# Mutating a minibinder against a SnoaL-like protein

An arginine projects from a helix of the target, a SnoaL-like domain-containing protein from Actinomycetes, beside a patch of aromatic and aliphatic side chains. A 66-residue minibinder was varied against this site. All structures were predicted, and every outcome was computed from them rather than measured.

Target sequence: MTSTTTVIDRLVEAINAHDLDAIETCFAPGYSVTTPAHPARSFTGRENVRRNWEGILAAHPTVYARAESRVHSGDEIWAEWEYTSDVGEHGQFWFRGVAITVISQGVIESARFYVEPVDTEGSPVRW

Starting binder: MLSDEELERKLNRLTNWMNYDIATKGKEPARKLLKIFEELIKELKDPEKKKKYEKIAERKRKILAQ

A model of the two together, with the target as the first chain:
């Protein structure tokens, strides 16, 4: 066993197990998240994390997550996240980007979230 | 005016945000996005692309009517 397991590892495992209780416990009760590219999507309260994942898992039962390219910077963990599902009745859940999580006492206290939809059908932009 | 390629990028992004909103924030935010989505479809020049996105809009309308 290594001591390098992080709350980010726990969160990835909880999401992939579709375990709402485990997901919620990864966050501080007063958790806050800002989404700077989409400010209106910011929210507080870990109960809203649970509610969001409950809806995502219900609508997209094949969804899974990964968090890669992790960098520790003080109390922050920067990671490249992907959330993806099969195409189902509600379409596909497919997002990628960086989340910057502030870890305190083994849980995620806050985050800055720069995760965007994946679009594979657009033409390349030429400059 | 936007090219069909630029319109498709916007339409694809809106589709994904509608899927997110339907799953998490409920139907009302997704209805607002669908309104924008349907307006962008009107600007497409290629009729096959227009048909493609009209089918997506119809599916979302059905989901949001439930």

The binder's first helix supplied most of the starting interface. Its W17 and Y20 lay against target F95 and nearby residues, its D21 formed a salt bridge with the arginine, R41, and its A23 and T24 touched target I56. Each variant was made from, and compared with, the best design so far. Mutated positions lie in the binder's first helix unless stated otherwise.

## K to G at position 25

With K to G at position 25, the modelled interface improved greatly, and the mutation was kept. Binder K25 had placed a positive charge near target R41, whereas glycine made no steady contact. The binder shifted, and its N16 gained a hydrogen bond to the backbone of target W94. The repositioning may have helped; the contacts do not establish charge as the cause.

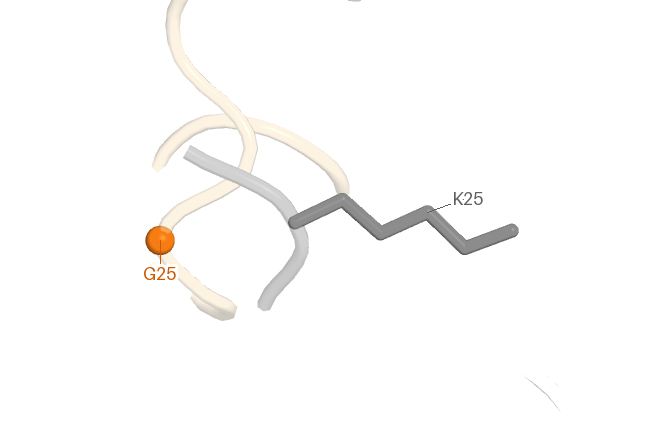
K to G at position 25, with the old binder overlaid on the new pose: old side chains are gray, new ones orange and target residues blue, though none is near enough to appear here. Here and below, any dashes link polar atoms that lie close in one sampled model; some don't hold up in repeat predictions, and the text doesn't count them.

## R to Y at position 9

R to Y at position 9 gave a poorer predicted binder and was dropped. The arginine had only grazed target E121, while tyrosine rested against it and hydrogen-bonded to target D119. Losses elsewhere, between binder T15 and target G91 and between binder Y20 and target E116, may have outweighed these gains.

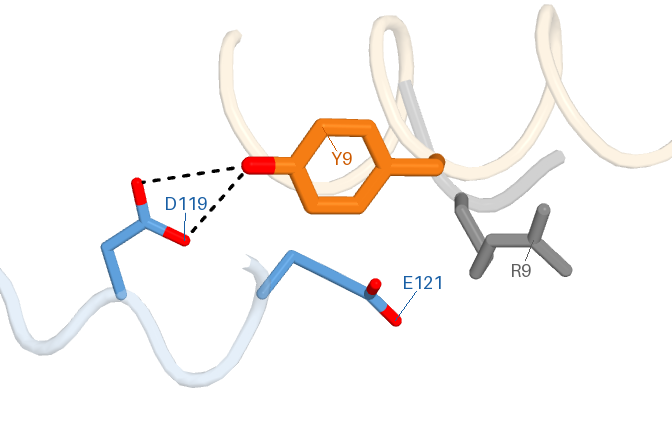
R to Y at position 9, with target D119 and E121.

## R to E at position 13, D to T at 21 and L to G at 40

Combining R to E at position 13, D to T at 21 and L to G at 40 was computed to be strongly unfavorable. Binder R13 and D21 had formed salt bridges with target D119 and R41, respectively, while L40, in the second helix, had no steady target contact. The variant could not be placed reliably. Lost charge pairing or a destabilized helix could be responsible, but the effects were not separable.

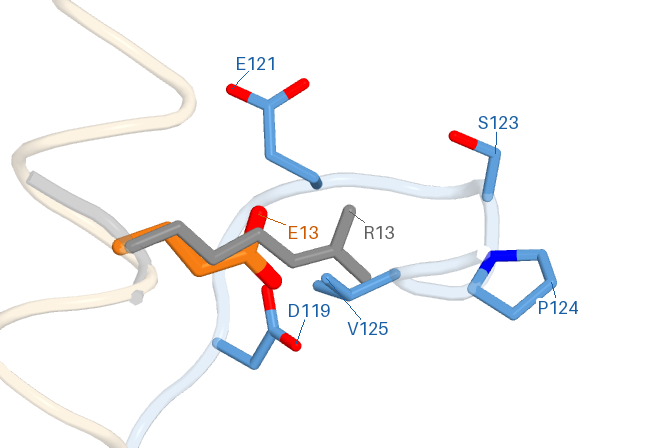
R to E at position 13, overlaid on the earlier pose near target D119, E121 and S123.

## Y to P at position 20, A to K at 23 and K to V at 60

The variant with Y to P at position 20, A to K at 23 and K to V at 60 was predicted to bind far worse. Binder Y20 had contacted target H38, F95 and V115 through P117, and binder A23 had touched target I56 and F93. In the binder's third helix, K60 had hydrogen-bonded to the backbone of target H90. No dependable pose remained. Proline can disrupt a helix, although any of the three mutations may have contributed.

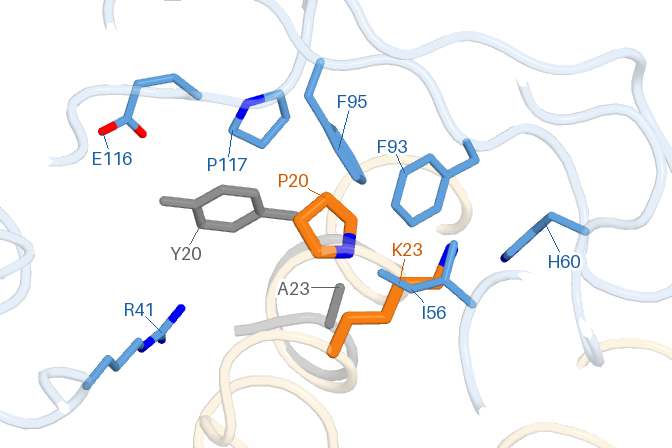
Y to P at position 20 and A to K at 23, overlaid on the earlier pose near target I56, F93, F95 and P117.

## E to Y at position 6

The modelled interface deteriorated with E to Y at position 6, so the best design so far stood. Neither side chain made a steady contact with the target, leaving the result unexplained.

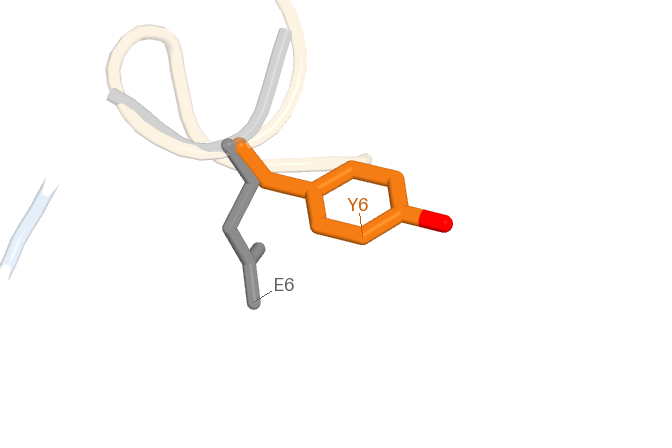
E to Y at position 6, with the old binder overlaid on the new pose and no target residue near enough to draw.

## T to I at position 24

T to I at position 24 was computed to be unfavorable. Threonine had hydrogen-bonded to target R41, whereas isoleucine, lacking a hydroxyl, simply lay against target R41 and N52. The pose shifted, and binder N16 lost its hydrogen bond to the backbone of target V118. The added packing apparently did not compensate.

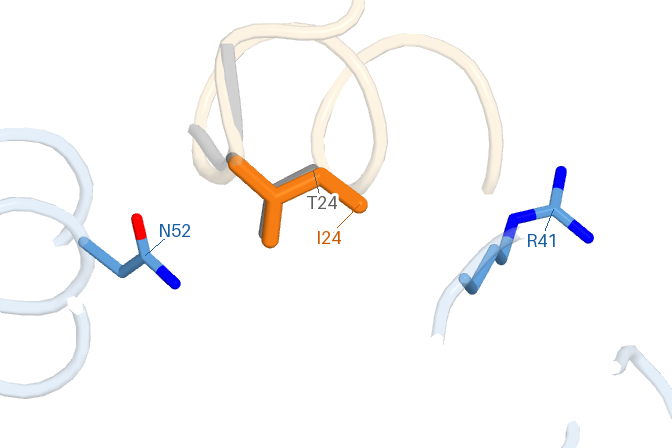
T to I at position 24 beside target R41 and N52, with the old binder overlaid on the new pose.

## E to Y at position 6, R to Y at 9 and Y to W at 20

Together, E to Y at position 6, R to Y at 9 and Y to W at 20 gave a better predicted binder, and all three were carried forward. In a shifted pose, binder Y6 reached target P124, and binder Y9 lay along target D119 and G122 through P124. Binder W20 gave up the tyrosine's hydrogen bonds but kept target F95 and V115 and added Y83 and F93.

The larger ring plausibly suited this aromatic patch. Each new tyrosine had been unfavorable alone, but W20 was not introduced separately, so the gain belongs to the combination.

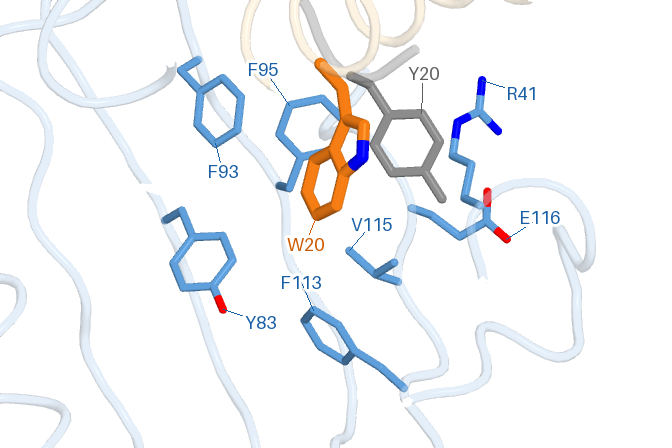
Y to W at position 20, among target Y83, F93, F95, F113 and V115.

## N to M at position 19

After N to M at position 19, the design was predicted to bind worse. Asparagine had hydrogen-bonded to the backbone of target Q92; methionine instead touched target H60 and G91 through F93. This loop's exposed backbone may be better served by a polar partner than by extra nonpolar contact.

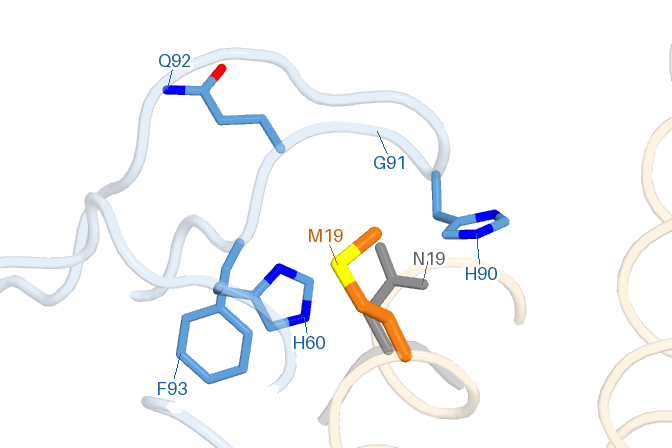
N to M at position 19, with target H60 and H90 through F93.

## D to N at position 21

D to N at position 21 made the modelled interface deteriorate sharply. The salt bridge with target R41 became a hydrogen bond from a neutral side chain, and the binder moved. Because the two residues are nearly the same size, the negative charge was probably what mattered.

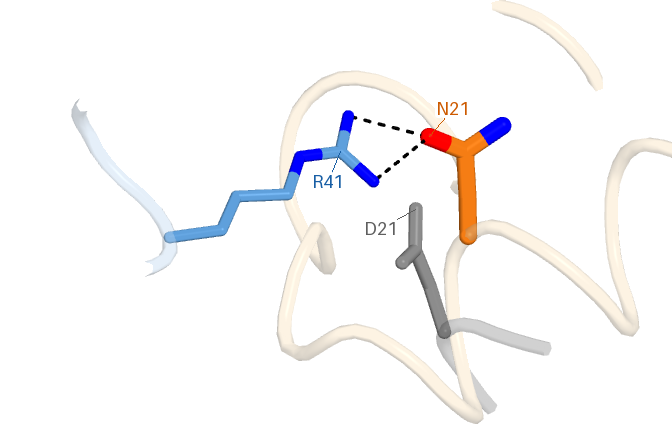
D to N at position 21, beside target R41.

## E to Q at position 8

E to Q at position 8 left predicted binding about the same and was not adopted. The glutamate had been near the like charge of target E121, and glutamine had no steady contact. Binder Y6 and Y9 both lost contact with target P124, suggesting that these changes were minor or offset one another.

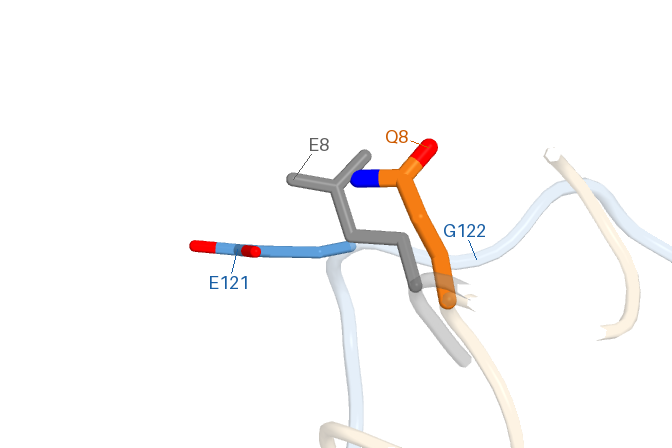
E to Q at position 8, with target E121 and G122.

## R to K at position 13

R to K at position 13 produced a much poorer predicted binder. Lysine retained the positive charge and the contact with target P117, but not the salt bridge with target E116. Binder Y6 and Y9 also lost contacts along target G122 through P124. These differences do not clearly account for so large an effect.

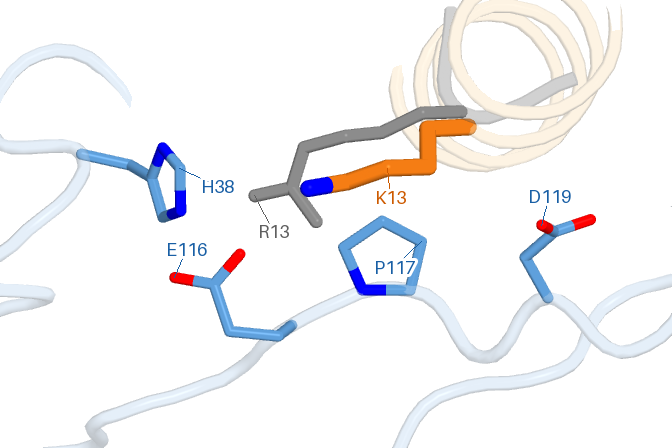
R to K at position 13, with target H38, E116, P117 and D119.

## E to P at position 5

The modelled interface was about as favorable with E to P at position 5, and glutamate was retained. Binder E5 had formed a salt bridge with target R126 and a backbone hydrogen bond with target S123, while proline only brushed target G122 and S123. Those bonds apparently added little, and proline is often tolerated near the start of a helix.

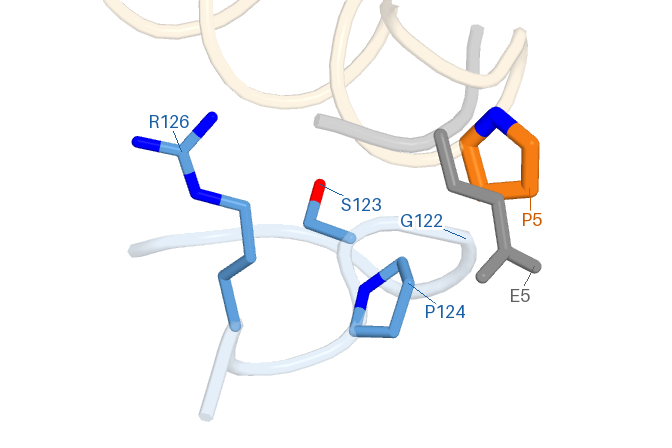
E to P at position 5, with target G122, S123, P124 and R126.

## W to F at position 20

W to F at position 20 was computed to be highly unfavorable. Tryptophan had contacted target Y83, F93, F95 and V115. In a shifted pose, phenylalanine kept only F95 of these and met target H38 and P117 instead. The smaller ring seemed unable to span the same patch.

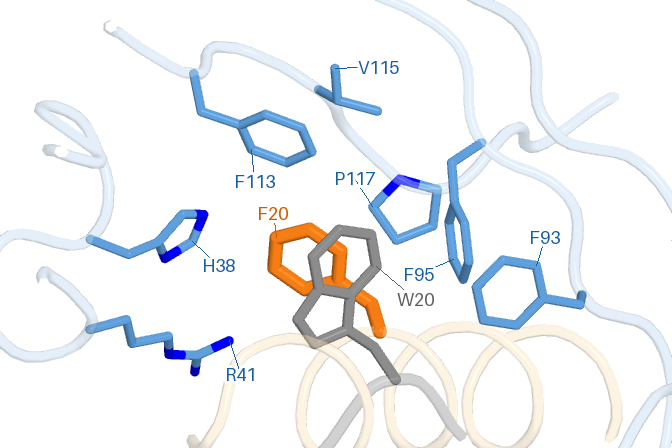
W to F at position 20, among target H38, F93, F95, V115 and P117.

## A to R at position 23

With A to R at position 23, the variant was predicted to bind much worse. Alanine had fitted against target I56, and the arginine variant had no reliable pose. A long, charged side chain probably could not be accommodated at this close, nonpolar contact.

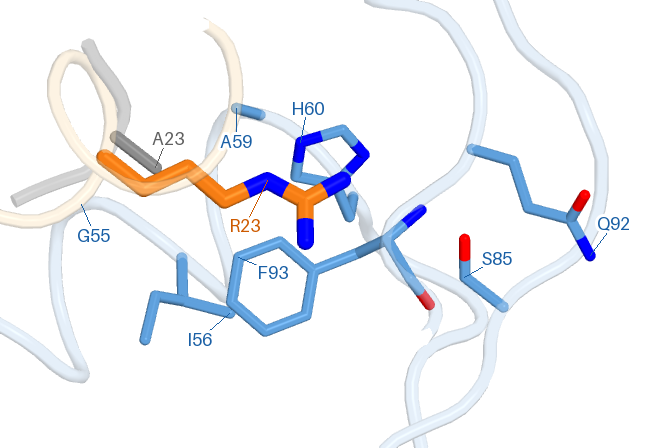
A to R at position 23, overlaid on the earlier pose near target I56, A59, H60 and F93.

## Y to E at position 6

Y to E at position 6, which restored the starting residue, gave a poorer predicted binder. Tyrosine had rested on target P124, whereas glutamate scarcely reached target R126, and binder Y9 lost contact with target G122 and P124. Tyrosine was thus favored here despite its earlier cost, suggesting a dependence on the accompanying mutations at positions 9 and 20.

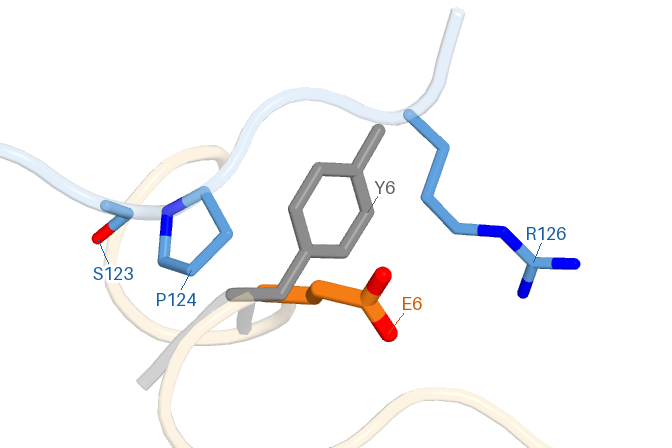
Y to E at position 6, with target S123, P124 and R126.

## W to Q at position 20

Under W to Q at position 20, the modelled interface deteriorated severely. Without the ring that had lain against target Y83, F93, F95 and V115, the binder could not be positioned with confidence. Like the phenylalanine variant, this pointed to a need for a broad hydrophobic surface.

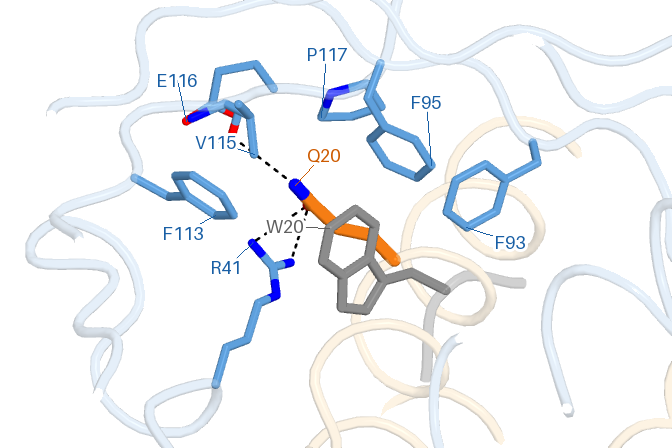
W to Q at position 20, overlaid on the earlier pose near target F93, F95, F113 and V115.

## G to R at position 25

G to R at position 25 was computed to be favorable, and the variant became the best design so far. Where glycine had made no steady contact, arginine lay against target A40 and R41. That packing may have outweighed both the like charge of target R41 and the loop contacts lost by binder Y6 and Y9. Positive charge alone therefore seems not to explain the earlier benefit of removing lysine.

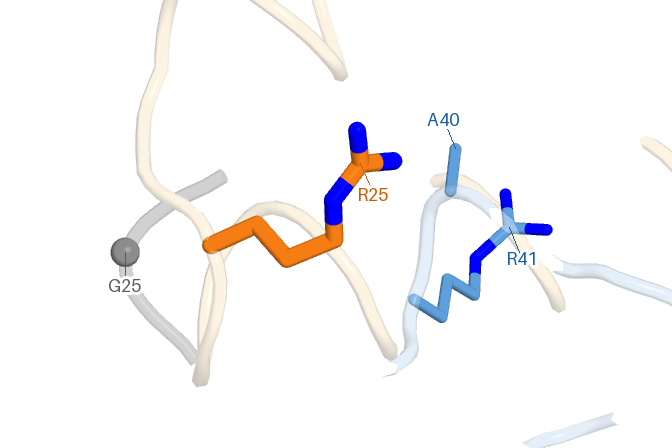
G to R at position 25, beside target A40 and R41.

## A to I at position 23

A to I at position 23 yielded a far poorer predicted binder. Alanine had touched target I56, but no trustworthy pose emerged with isoleucine. Since a nonpolar replacement had now fared badly as well as a charged one, bulk was the likely problem.

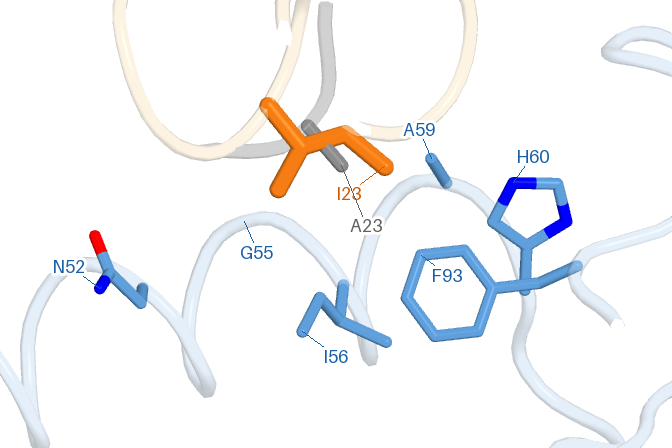
A to I at position 23, overlaid on the earlier pose near target G55, I56, A59 and F93.

## R to P at position 13

Predicted binding was essentially unchanged by R to P at position 13, and the mutation was not kept. Arginine had paired with target E116 and rested on target P117, whereas proline only skimmed target P117 and D119. The salt bridge thus appeared dispensable. The contacts do not explain why proline, usually disruptive within a helix, was tolerated when lysine was not.

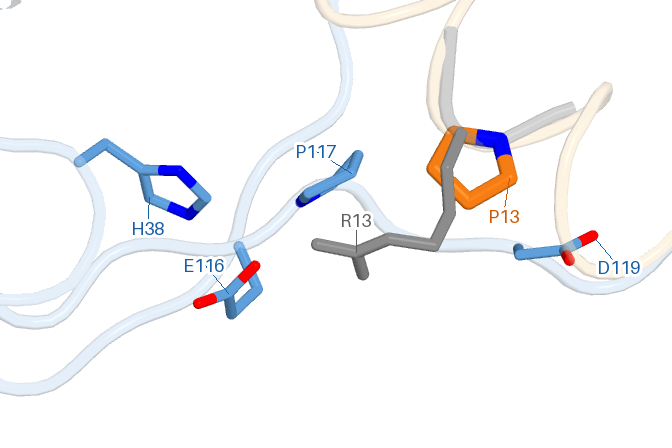
R to P at position 13, with target H38, E116, P117 and D119.

## The final design and the target's preferences

The best design overall carried E to Y at position 6, R to Y at 9, Y to W at 20 and K to R at 25, the last by way of glycine. It was predicted to bind far better than the start, with a confidently modelled interface.

Final binder: MLSDEYLEYKLNRLTNWMNWDIATRGKEPARKLLKIFEELIKELKDPEKKKKYEKIAERKRKILAQ

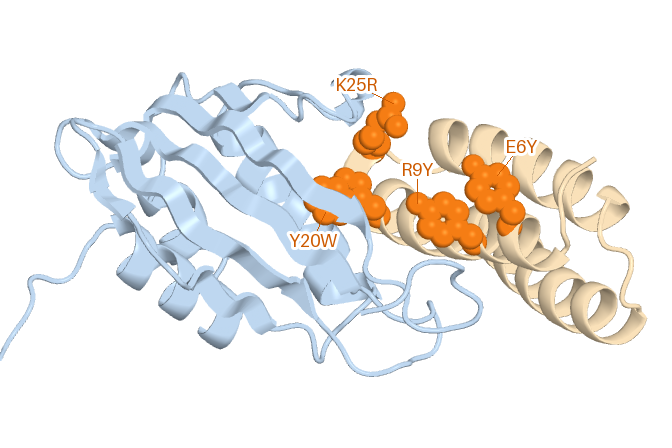
The whole final complex, with the target pale blue, the binder pale orange and side chains that differ from the start as orange spheres.

The predictions favor a binder helix with tryptophan at position 20 against target Y83, F93, F95 and V115, a negative charge at 21 paired with target R41, and a small residue at 23 against target I56. Around this core, they prefer polar binder residues N19 and T24 to the hydrophobic replacements tried, and arginine at 25 against target A40 and R41. Binder N16 and W17 also lie on target F95 and P117, and the third helix reaches target H90 and E121, but these contributions were not tested individually.

Toward the start of the helix, the computed preferences are less clear. Positions 5 and 8 each tolerated a change, the tyrosines at 6 and 9 were favorable only in the combination with W20, and position 13 accepted proline but not lysine. The predictions argue most clearly against shrinking position 20, neutralizing position 21 or enlarging position 23.